Redesigning a minibinder for a Thorsellia anophelis protein

The target was the YdgH/BhsA/McbA-like domain-containing protein from Thorsellia anophelis.

Target sequence: MNFFKIGLVMALTFMFSSVWAAELVEVQNGQRIGSIVESSHNGIEEGLARIAIQADEMGGKSYRITGINDNENGSFNIFAEVYR

Starting binder sequence: MSEEEKKEFEEFRKELKELVTEELKKLKNVPDEEAFDFIMKIAGKVKKILEENKPLVIKAKEELVSLQAELIKLFFEAYEEKNQ

Modelled complex:
Amino acid sequence: MNFFKIGLVMALTFMFSSVWAAELVEVQNGQRIGSIVESSHNGIEEGLARIAIQADEMGGKSYRITGINDNENGSFNIFAEVYR
Amino acid sequence: MSEEEKKEFEEFRKELKELVTEELKKLKNVPDEEAFDFIMKIAGKVKKILEENKPLVIKAKEELVSLQAELIKLFFEAYEEKNQ
């Protein structure tokens, strides 16, 4: 259930791919320029959206979600790598 | 953003959410094995609409984060309702 929800949310995030400079990708497609750790307390959806903004602000052309930890208390830690 | 630009974005947000909501109502008439593809087709329409309105939407980055989260949540809730 958690992995299915995460996969669906990631797929739907592509709706905004033409608006954000950074594109969500499943494999590294460039030089790694940094990483992001986002602590989401209001659901996974907001955390993933905030990562997209952070990747864009870092000057990334793409980013990859490298891990999601469900803290089982209503919060998530989301990890991403950002590529140039 | 000016007051006119804020009003224009809020009207855009309202119309886009209404469009998505109306399209997602059709999901109950879609066979279970086609539901994900149907959802992704709606997401593709949203992507195109955002592309067509990019000058307006890139001026409202904080509101765009909120809109992204809202739309993803709408898709997810409709998918879960169908599979209950």

None of these binders was made or assayed, so every structure and outcome below is a computed prediction.

The first trial was p.Ile58Val. In simulations of the complex, this variant bound about as favorably as the template, meaning the best design so far, here the starting binder. Ile58, in the binder's second helix, had only grazed target Val19, so there was probably little to lose by shortening it. The variant could not be placed reliably on the target, however, and the swap was not kept.

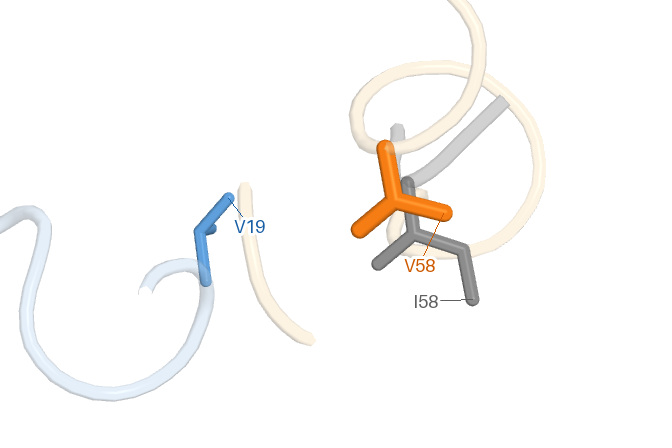
The p.Ile58Val swap beside target Val19, with the old side chain in gray, the new one in orange and the target in blue. Only one of the repeated predictions is pictured each time, with dashes for its possible hydrogen bonds; the description keeps to bonds found in a majority of the models.

If tested, p.Leu50Asn/p.Phe75Tyr was expected to come out behind the template. Binder Leu50, in the second helix, had rested against target Phe16 and Val19, and binder Phe75, in the third, against target Leu12 and Met15. The variant had no dependable binding geometry. Both swaps brought polar groups to greasy contacts, where shedding water is costly, but either could have been responsible.

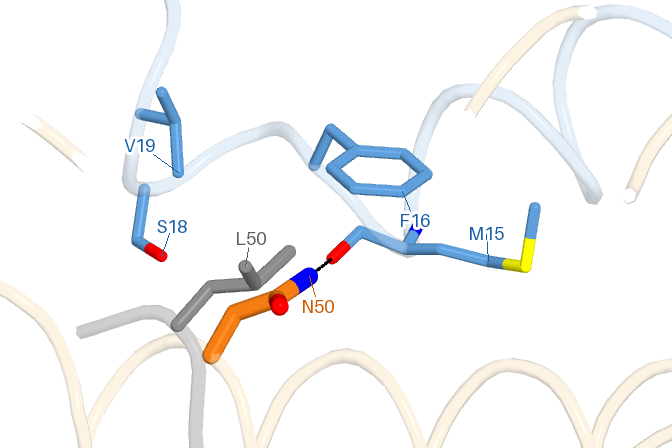
The p.Leu50Asn swap with target Met15, Phe16, Ser18 and Val19.

With p.Gln68Val, predicted binding held roughly steady. Gln68, in the binder's third helix, had touched target Phe16 and Ala49 and hydrogen-bonded to target Trp20. Valine reached the same residues without the hydrogen bond. Binder Leu64 and Val65 lost some packing, while binder Lys61 gained a salt bridge to target Glu57, so gains and losses may have canceled. The template stayed as it was.

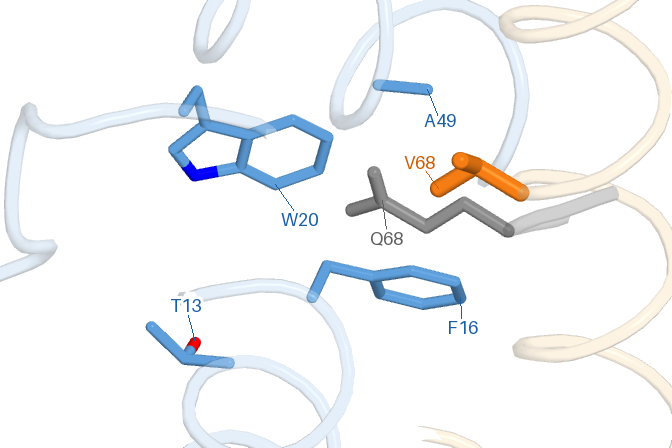
The p.Gln68Val swap with target Thr13, Phe16, Trp20 and Ala49.

When p.Gly44Val/p.Gln68Trp was modeled, the complex was destabilized. Gly44, in the binder's second helix, had just brushed target Phe14, while binder Gln68 sat among target Phe16, Trp20 and Ala49. Both replacements added bulk, which made crowding plausible, but there was no trustworthy structure to show whether either actually clashed.

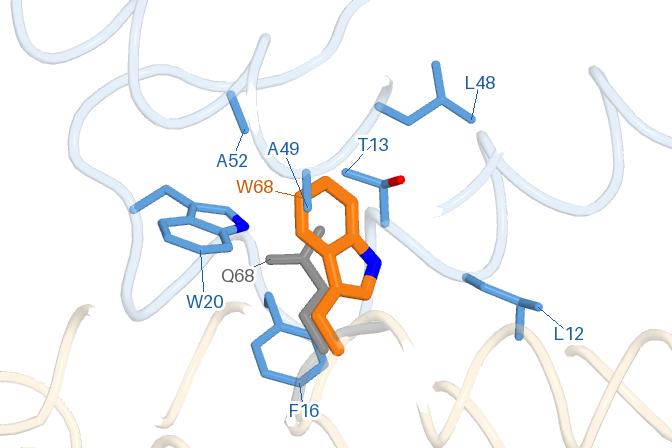
The p.Gln68Trp swap amid target residues including Thr13, Phe16, Trp20 and Ala49.

Introducing p.Glu51Thr/p.Gln68Tyr was predicted to leave binding about the same. At binder position 51, in the second helix, threonine kept glutamate's contact with target Ser18 and added a hydrogen bond to it. Binder Tyr68 hydrogen-bonded to target Thr13 in place of Trp20 and extended its packing to target Thr13 and Leu48, while binder Leu50 lost touch with target Val19. The added contacts brought no clear advantage, and neither swap was retained.

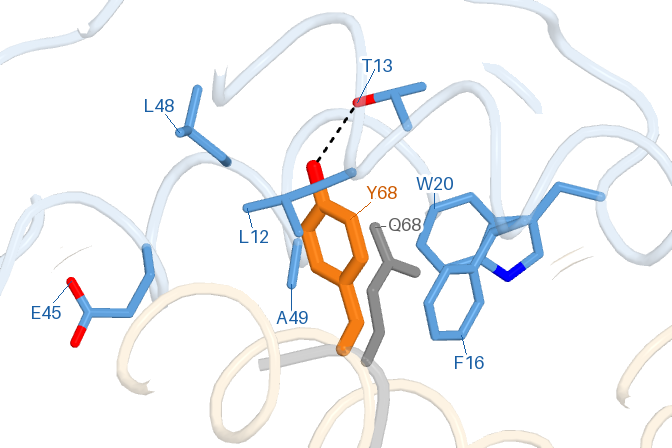
The p.Gln68Tyr swap amid target residues including Thr13, Phe16, Trp20 and Leu48.

In simulations, the p.Gln68Ala variant bound about as well as the template. Alanine still met target Phe16 and Trp20, but gave up the hydrogen bond and the contact with target Ala49. Packing thinned at binder Leu50, Leu64 and Ile72, and binder Glu80 formed a salt bridge with target Lys5. Although not kept, the swap suggested that glutamine's hydrogen bond was dispensable in this template.

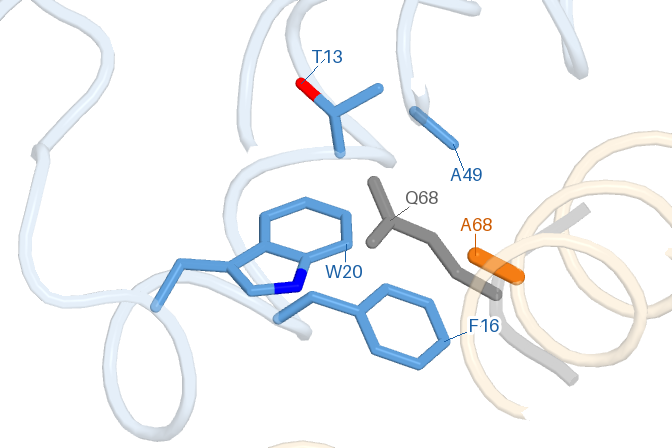
The p.Gln68Ala swap with target Thr13, Phe16, Trp20 and Ala49.

A test of p.Ile58Met was expected to find it level with the template. The longer, flexible methionine turned the binder's glancing contact with target Val19 into proper packing. That contact apparently counted for little, and isoleucine stayed.

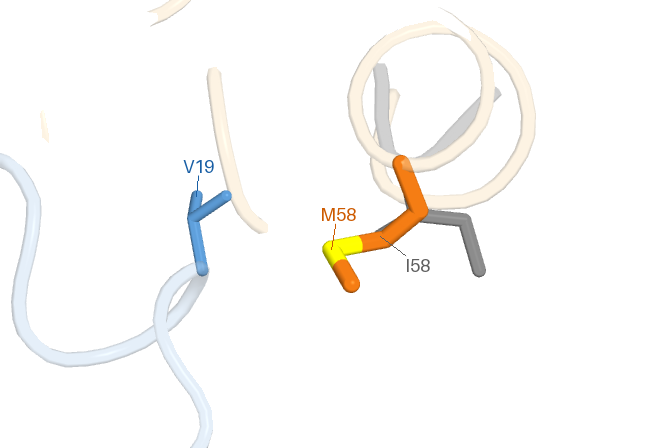
The p.Ile58Met swap beside target Val19.

With p.Val65Ser/p.Tyr79Ile, predicted binding deteriorated. These positions lay far apart along the binder's third helix, with Val65 against target Trp20, Ala49 and Ile53, and Tyr79 against target Phe4 and Leu8. Serine offered less nonpolar surface and isoleucine removed an aromatic ring, so either patch might have loosened. The variant's placement was too uncertain to tell.

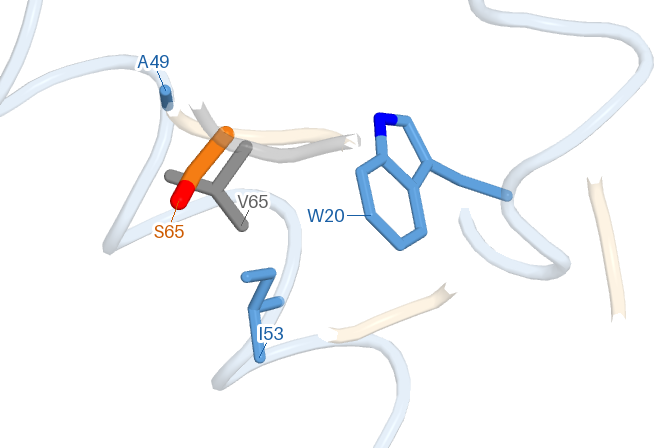
The p.Val65Ser swap, overlaid on the earlier design's pose, with target Trp20, Ala49 and Ile53.

Modeling p.Met40Arg/p.Leu50Arg gave a less stable complex. In the binder's second helix, Met40 had covered target Ala11 and Phe14, and Leu50 had covered target Phe16 and Val19. No convincing arrangement emerged for the variant. A likely difficulty was that these nonpolar target residues offered nothing to balance arginine's charge, although the two swaps were not tried separately.

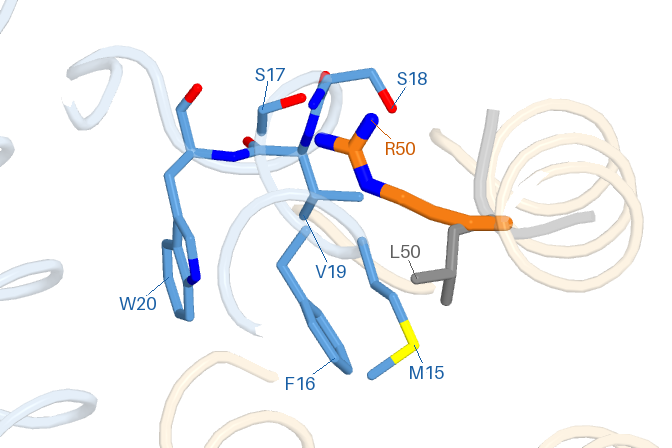
The p.Leu50Arg swap, overlaid on the earlier design's pose, with target residues Met15 through Trp20.

Introducing p.Leu64Ile/p.Gln68His was predicted to leave binding essentially intact. Leu64, in the binder's third helix, had contacted target Phe16, Val19 and Trp20, and isoleucine let go of Val19. Binder His68 replaced the hydrogen bond to target Trp20 with bonds to target Thr13 and the backbone of target Glu45, while binder Leu67 picked up target Phe16. Once again, new polar contacts at position 68 came without a net gain, and the template was unchanged.

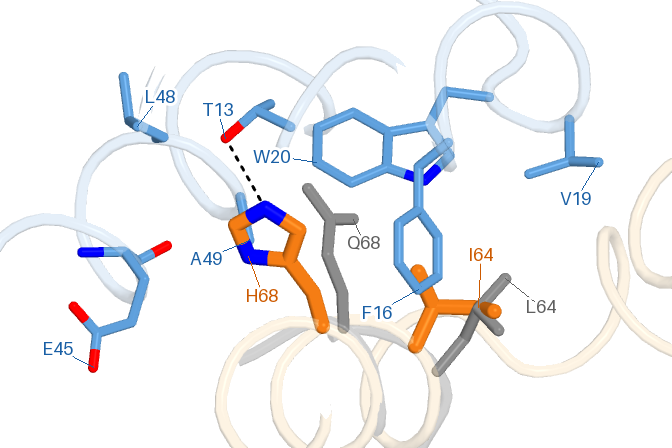
The p.Leu64Ile/p.Gln68His swaps amid target residues including Thr13, Phe16, Val19, Trp20 and Glu45.

In the simulated complex, p.Ile72Val bound about as favorably as the template. Ile72, in the binder's third helix, had lain against target Val9, Leu12 and Glu45, and valine reached them all despite being one carbon smaller. That probably explained the tolerance, but the swap was not carried forward.

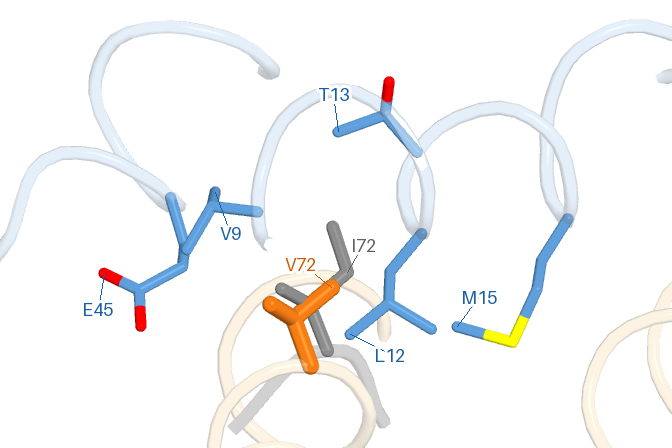
The p.Ile72Val swap with target Val9, Leu12, Thr13, Met15 and Glu45.

If tested, p.Lys54Arg/p.Leu64Tyr was expected to come out far ahead of the template. Lys54, in the binder's second helix, had hydrogen-bonded to the backbone of target Ser18. Arginine instead bonded to the backbone of target Val19 and also leaned on that residue. At binder position 64, tyrosine traded leucine's packing against target Phe16, Val19 and Trp20 for a hydrogen bond to the backbone of target Phe16.

Contacts also shifted further along the second helix. Binder Ala43 gained target Phe16, binder Val46 moved from target Met15 to Phe16, binder Met40 gained target Met15 while leaving Ala11, and binder Phe36 released target Leu8. Arginine and tyrosine both carry hydrogen-bonding groups a long way from the main chain, and their grip on the target's backbone may have settled the binder into a better fit. Neither could be credited alone. Both were kept, and this variant became the template.

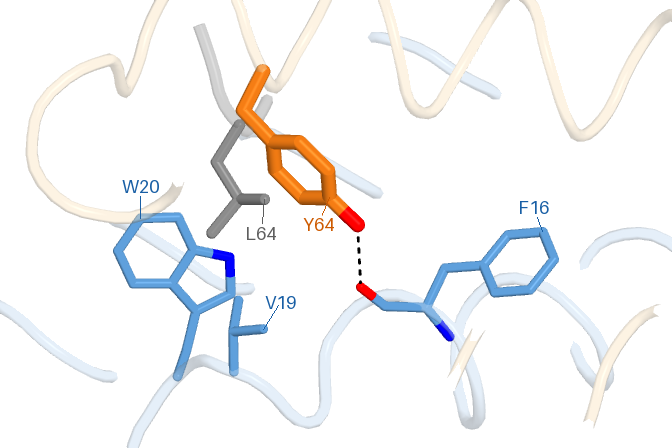
The p.Leu64Tyr swap with target Phe16, Val19 and Trp20.

With p.Ile58Lys, predicted binding fell below that of the new template. Binder Ile58 now lay against target Trp20, and lysine preserved that contact. The variant even added contacts, including binder Val57 with target Trp20, binder Phe36 with target Leu8, and a hydrogen bond from binder Arg54 to the backbone of target Ser18. These did not explain the decline, though partly burying lysine's charge may have carried a cost.

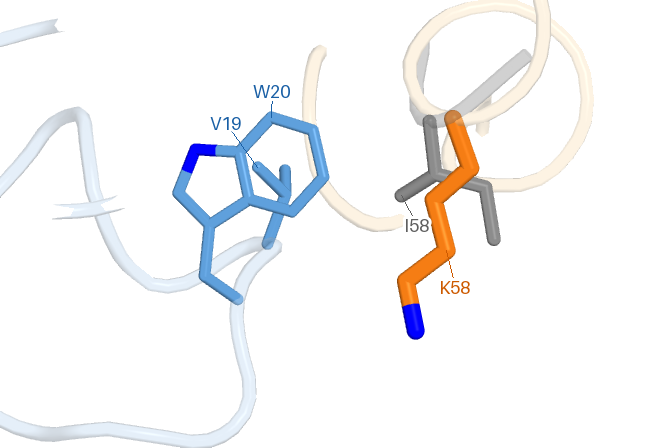
The p.Ile58Lys swap with target Val19 and Trp20.

When p.Ser66Leu was modeled, the complex was essentially unaffected. Ser66, in the binder's third helix, had made no consistent contact with the target, and leucine only skimmed target Glu46. A hydrophobic side chain seemed to have little to offer at this edge of the interface, and serine stayed.

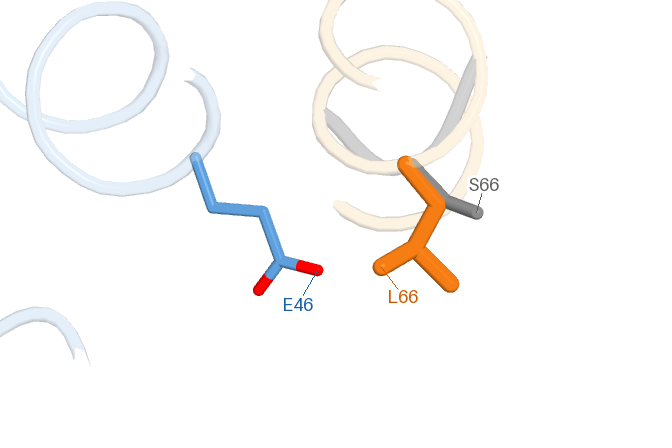
The p.Ser66Leu swap beside target Glu46.

Introducing p.Lys73Tyr/p.Phe75Tyr was predicted to lower binding sharply. In the binder's third helix, Lys73 had hydrogen-bonded to the backbone of target Asn42 and rested on target Glu45, while Phe75 contacted target Leu12 and Phe16. The variant could not be positioned with confidence. Removing a positive charge near a glutamate, or adding a hydroxyl to a nonpolar patch, could each have hurt. Tyrosine at binder position 75 had now appeared in two unfavorable pairs, but never alone.

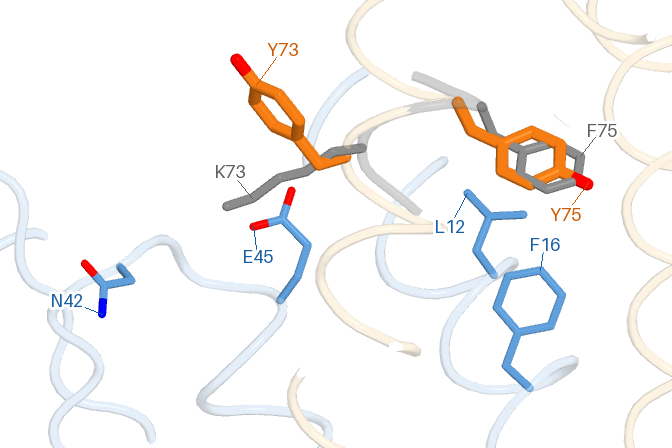
The p.Lys73Tyr/p.Phe75Tyr swaps with target Leu12, Phe16, Asn42 and Glu45.

In simulations, the p.Val57Met variant bound far less favorably than the template. Val57, in the binder's second helix, had touched target Val19, and so did methionine. Elsewhere, binder Gln68 lost the hydrogen bond it made to target Ser17 in this template, while binder Tyr64 gained target Val19 and binder Phe36 regained target Leu8. The longer side chain may have nudged the target's loop out of its preferred fit, although these changes did not clearly account for so large a drop.

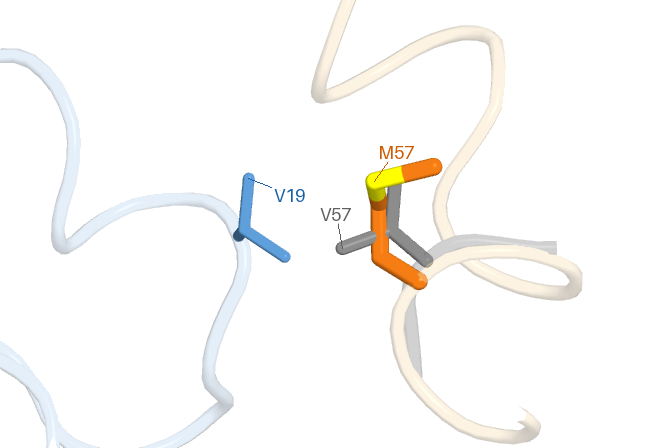
The p.Val57Met swap beside target Val19.

A test of p.Tyr79Phe was expected to put it far behind the template. The swap removed only a hydroxyl from the binder. The ring still lay against target Phe4 and Leu8, and binder Phe36 gained contacts with both. No hydrogen bond to the target had been seen for that hydroxyl, so the contacts left the result unexplained. Even a conservative swap that preserved its packing partners could be costly in the predictions.

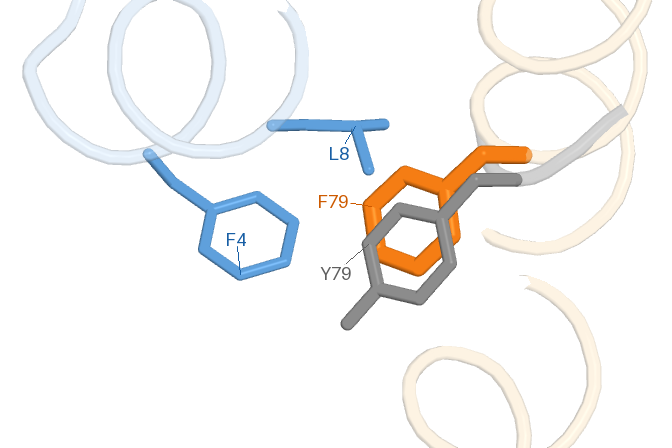
The p.Tyr79Phe swap with target Phe4 and Leu8.

With p.Ala69Asp/p.Tyr79His, predicted binding deteriorated severely. Ala69, in the binder's third helix, had sat against target Glu45 and Glu46, where aspartate would probably be repelled. At binder position 79, histidine offered target Phe4 and Leu8 a smaller, more polar ring. Both explanations remained inferences, because the swaps came together and yielded no reliable structure.

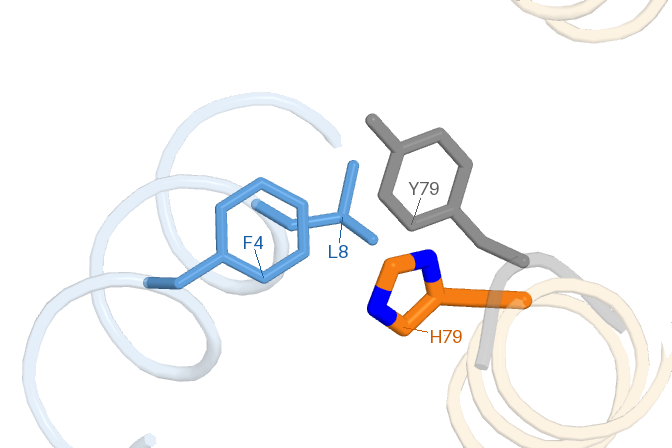
The p.Tyr79His swap, overlaid on the earlier design's pose, with target Phe4 and Leu8.

When p.Phe76Val was modeled, the complex was stabilized. Phe76, in the binder's third helix, had contacted target Phe4, Lys5 and Leu8. Valine kept target Lys5 and Leu8 but gave up Phe4, and binder Ile72, one helical turn away, gained target Thr13. Removing the bulky ring may have let the helix sit more snugly against the target. This swap was kept.

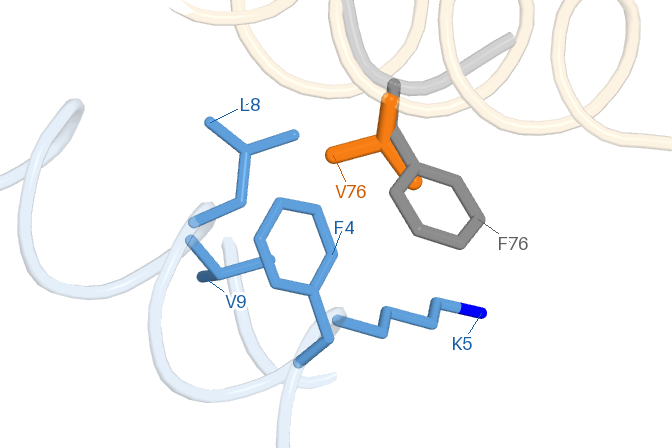
The p.Phe76Val swap with target Phe4, Lys5, Leu8 and Val9.

The best design overall carried p.Lys54Arg/p.Leu64Tyr/p.Phe76Val. It was predicted to bind far better than the starting binder, and its interface was modeled with confidence.

Final binder sequence: MSEEEKKEFEEFRKELKELVTEELKKLKNVPDEEAFDFIMKIAGKVKKILEENRPLVIKAKEEYVSLQAELIKLFVEAYEEKNQ

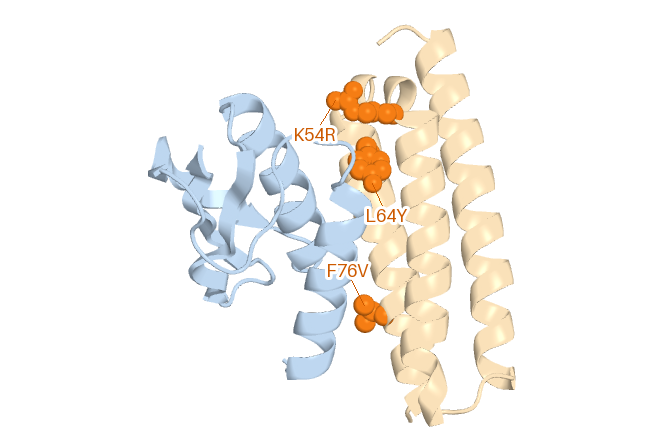
The whole final complex, with the target in pale blue, the binder in pale orange and the side chains of p.Lys54Arg/p.Leu64Tyr/p.Phe76Val as orange spheres.

For this target, the predictions favored a binder with a largely nonpolar face covering the helical stretch from target Phe4 to Phe16. Binder Met40, Ala43, Val46 and Leu50 gathered around target Met15 and Phe16, binder Ile72 and Phe75 met target Leu12 and Phe16, and binder Val76 and Tyr79 met target Leu8. Fit seemed to matter more than bulk. Single swaps favored valine over phenylalanine at binder position 76, valine over methionine at 57, isoleucine over lysine at 58 and tyrosine over phenylalanine at 79.

Around that face, the predictions favored long side chains able to hydrogen-bond to the target's backbone, with the largest gain coming from binder Arg54 and Tyr64 together, bonded to target Val19 and Phe16 respectively. The final model also paired binder Lys61 with target Glu57 and binder Glu62 with target Arg50, though no swap probed those positions. In the starting background, binder position 68 accepted alanine or valine, as well as histidine or tyrosine within pairs, and position 72 accepted valine. Leucine at binder position 66 later added nothing.

The predictions argued against polar or charged replacements at binder positions 40, 50, 65 and 75, an acid at 69, losing Lys73, and enlarging 44 and 68 together, although all of that evidence came from paired swaps. The firmest warnings were against lengthening binder Val57 to methionine and against replacing binder Tyr79, where every variant tried was predicted to bind worse.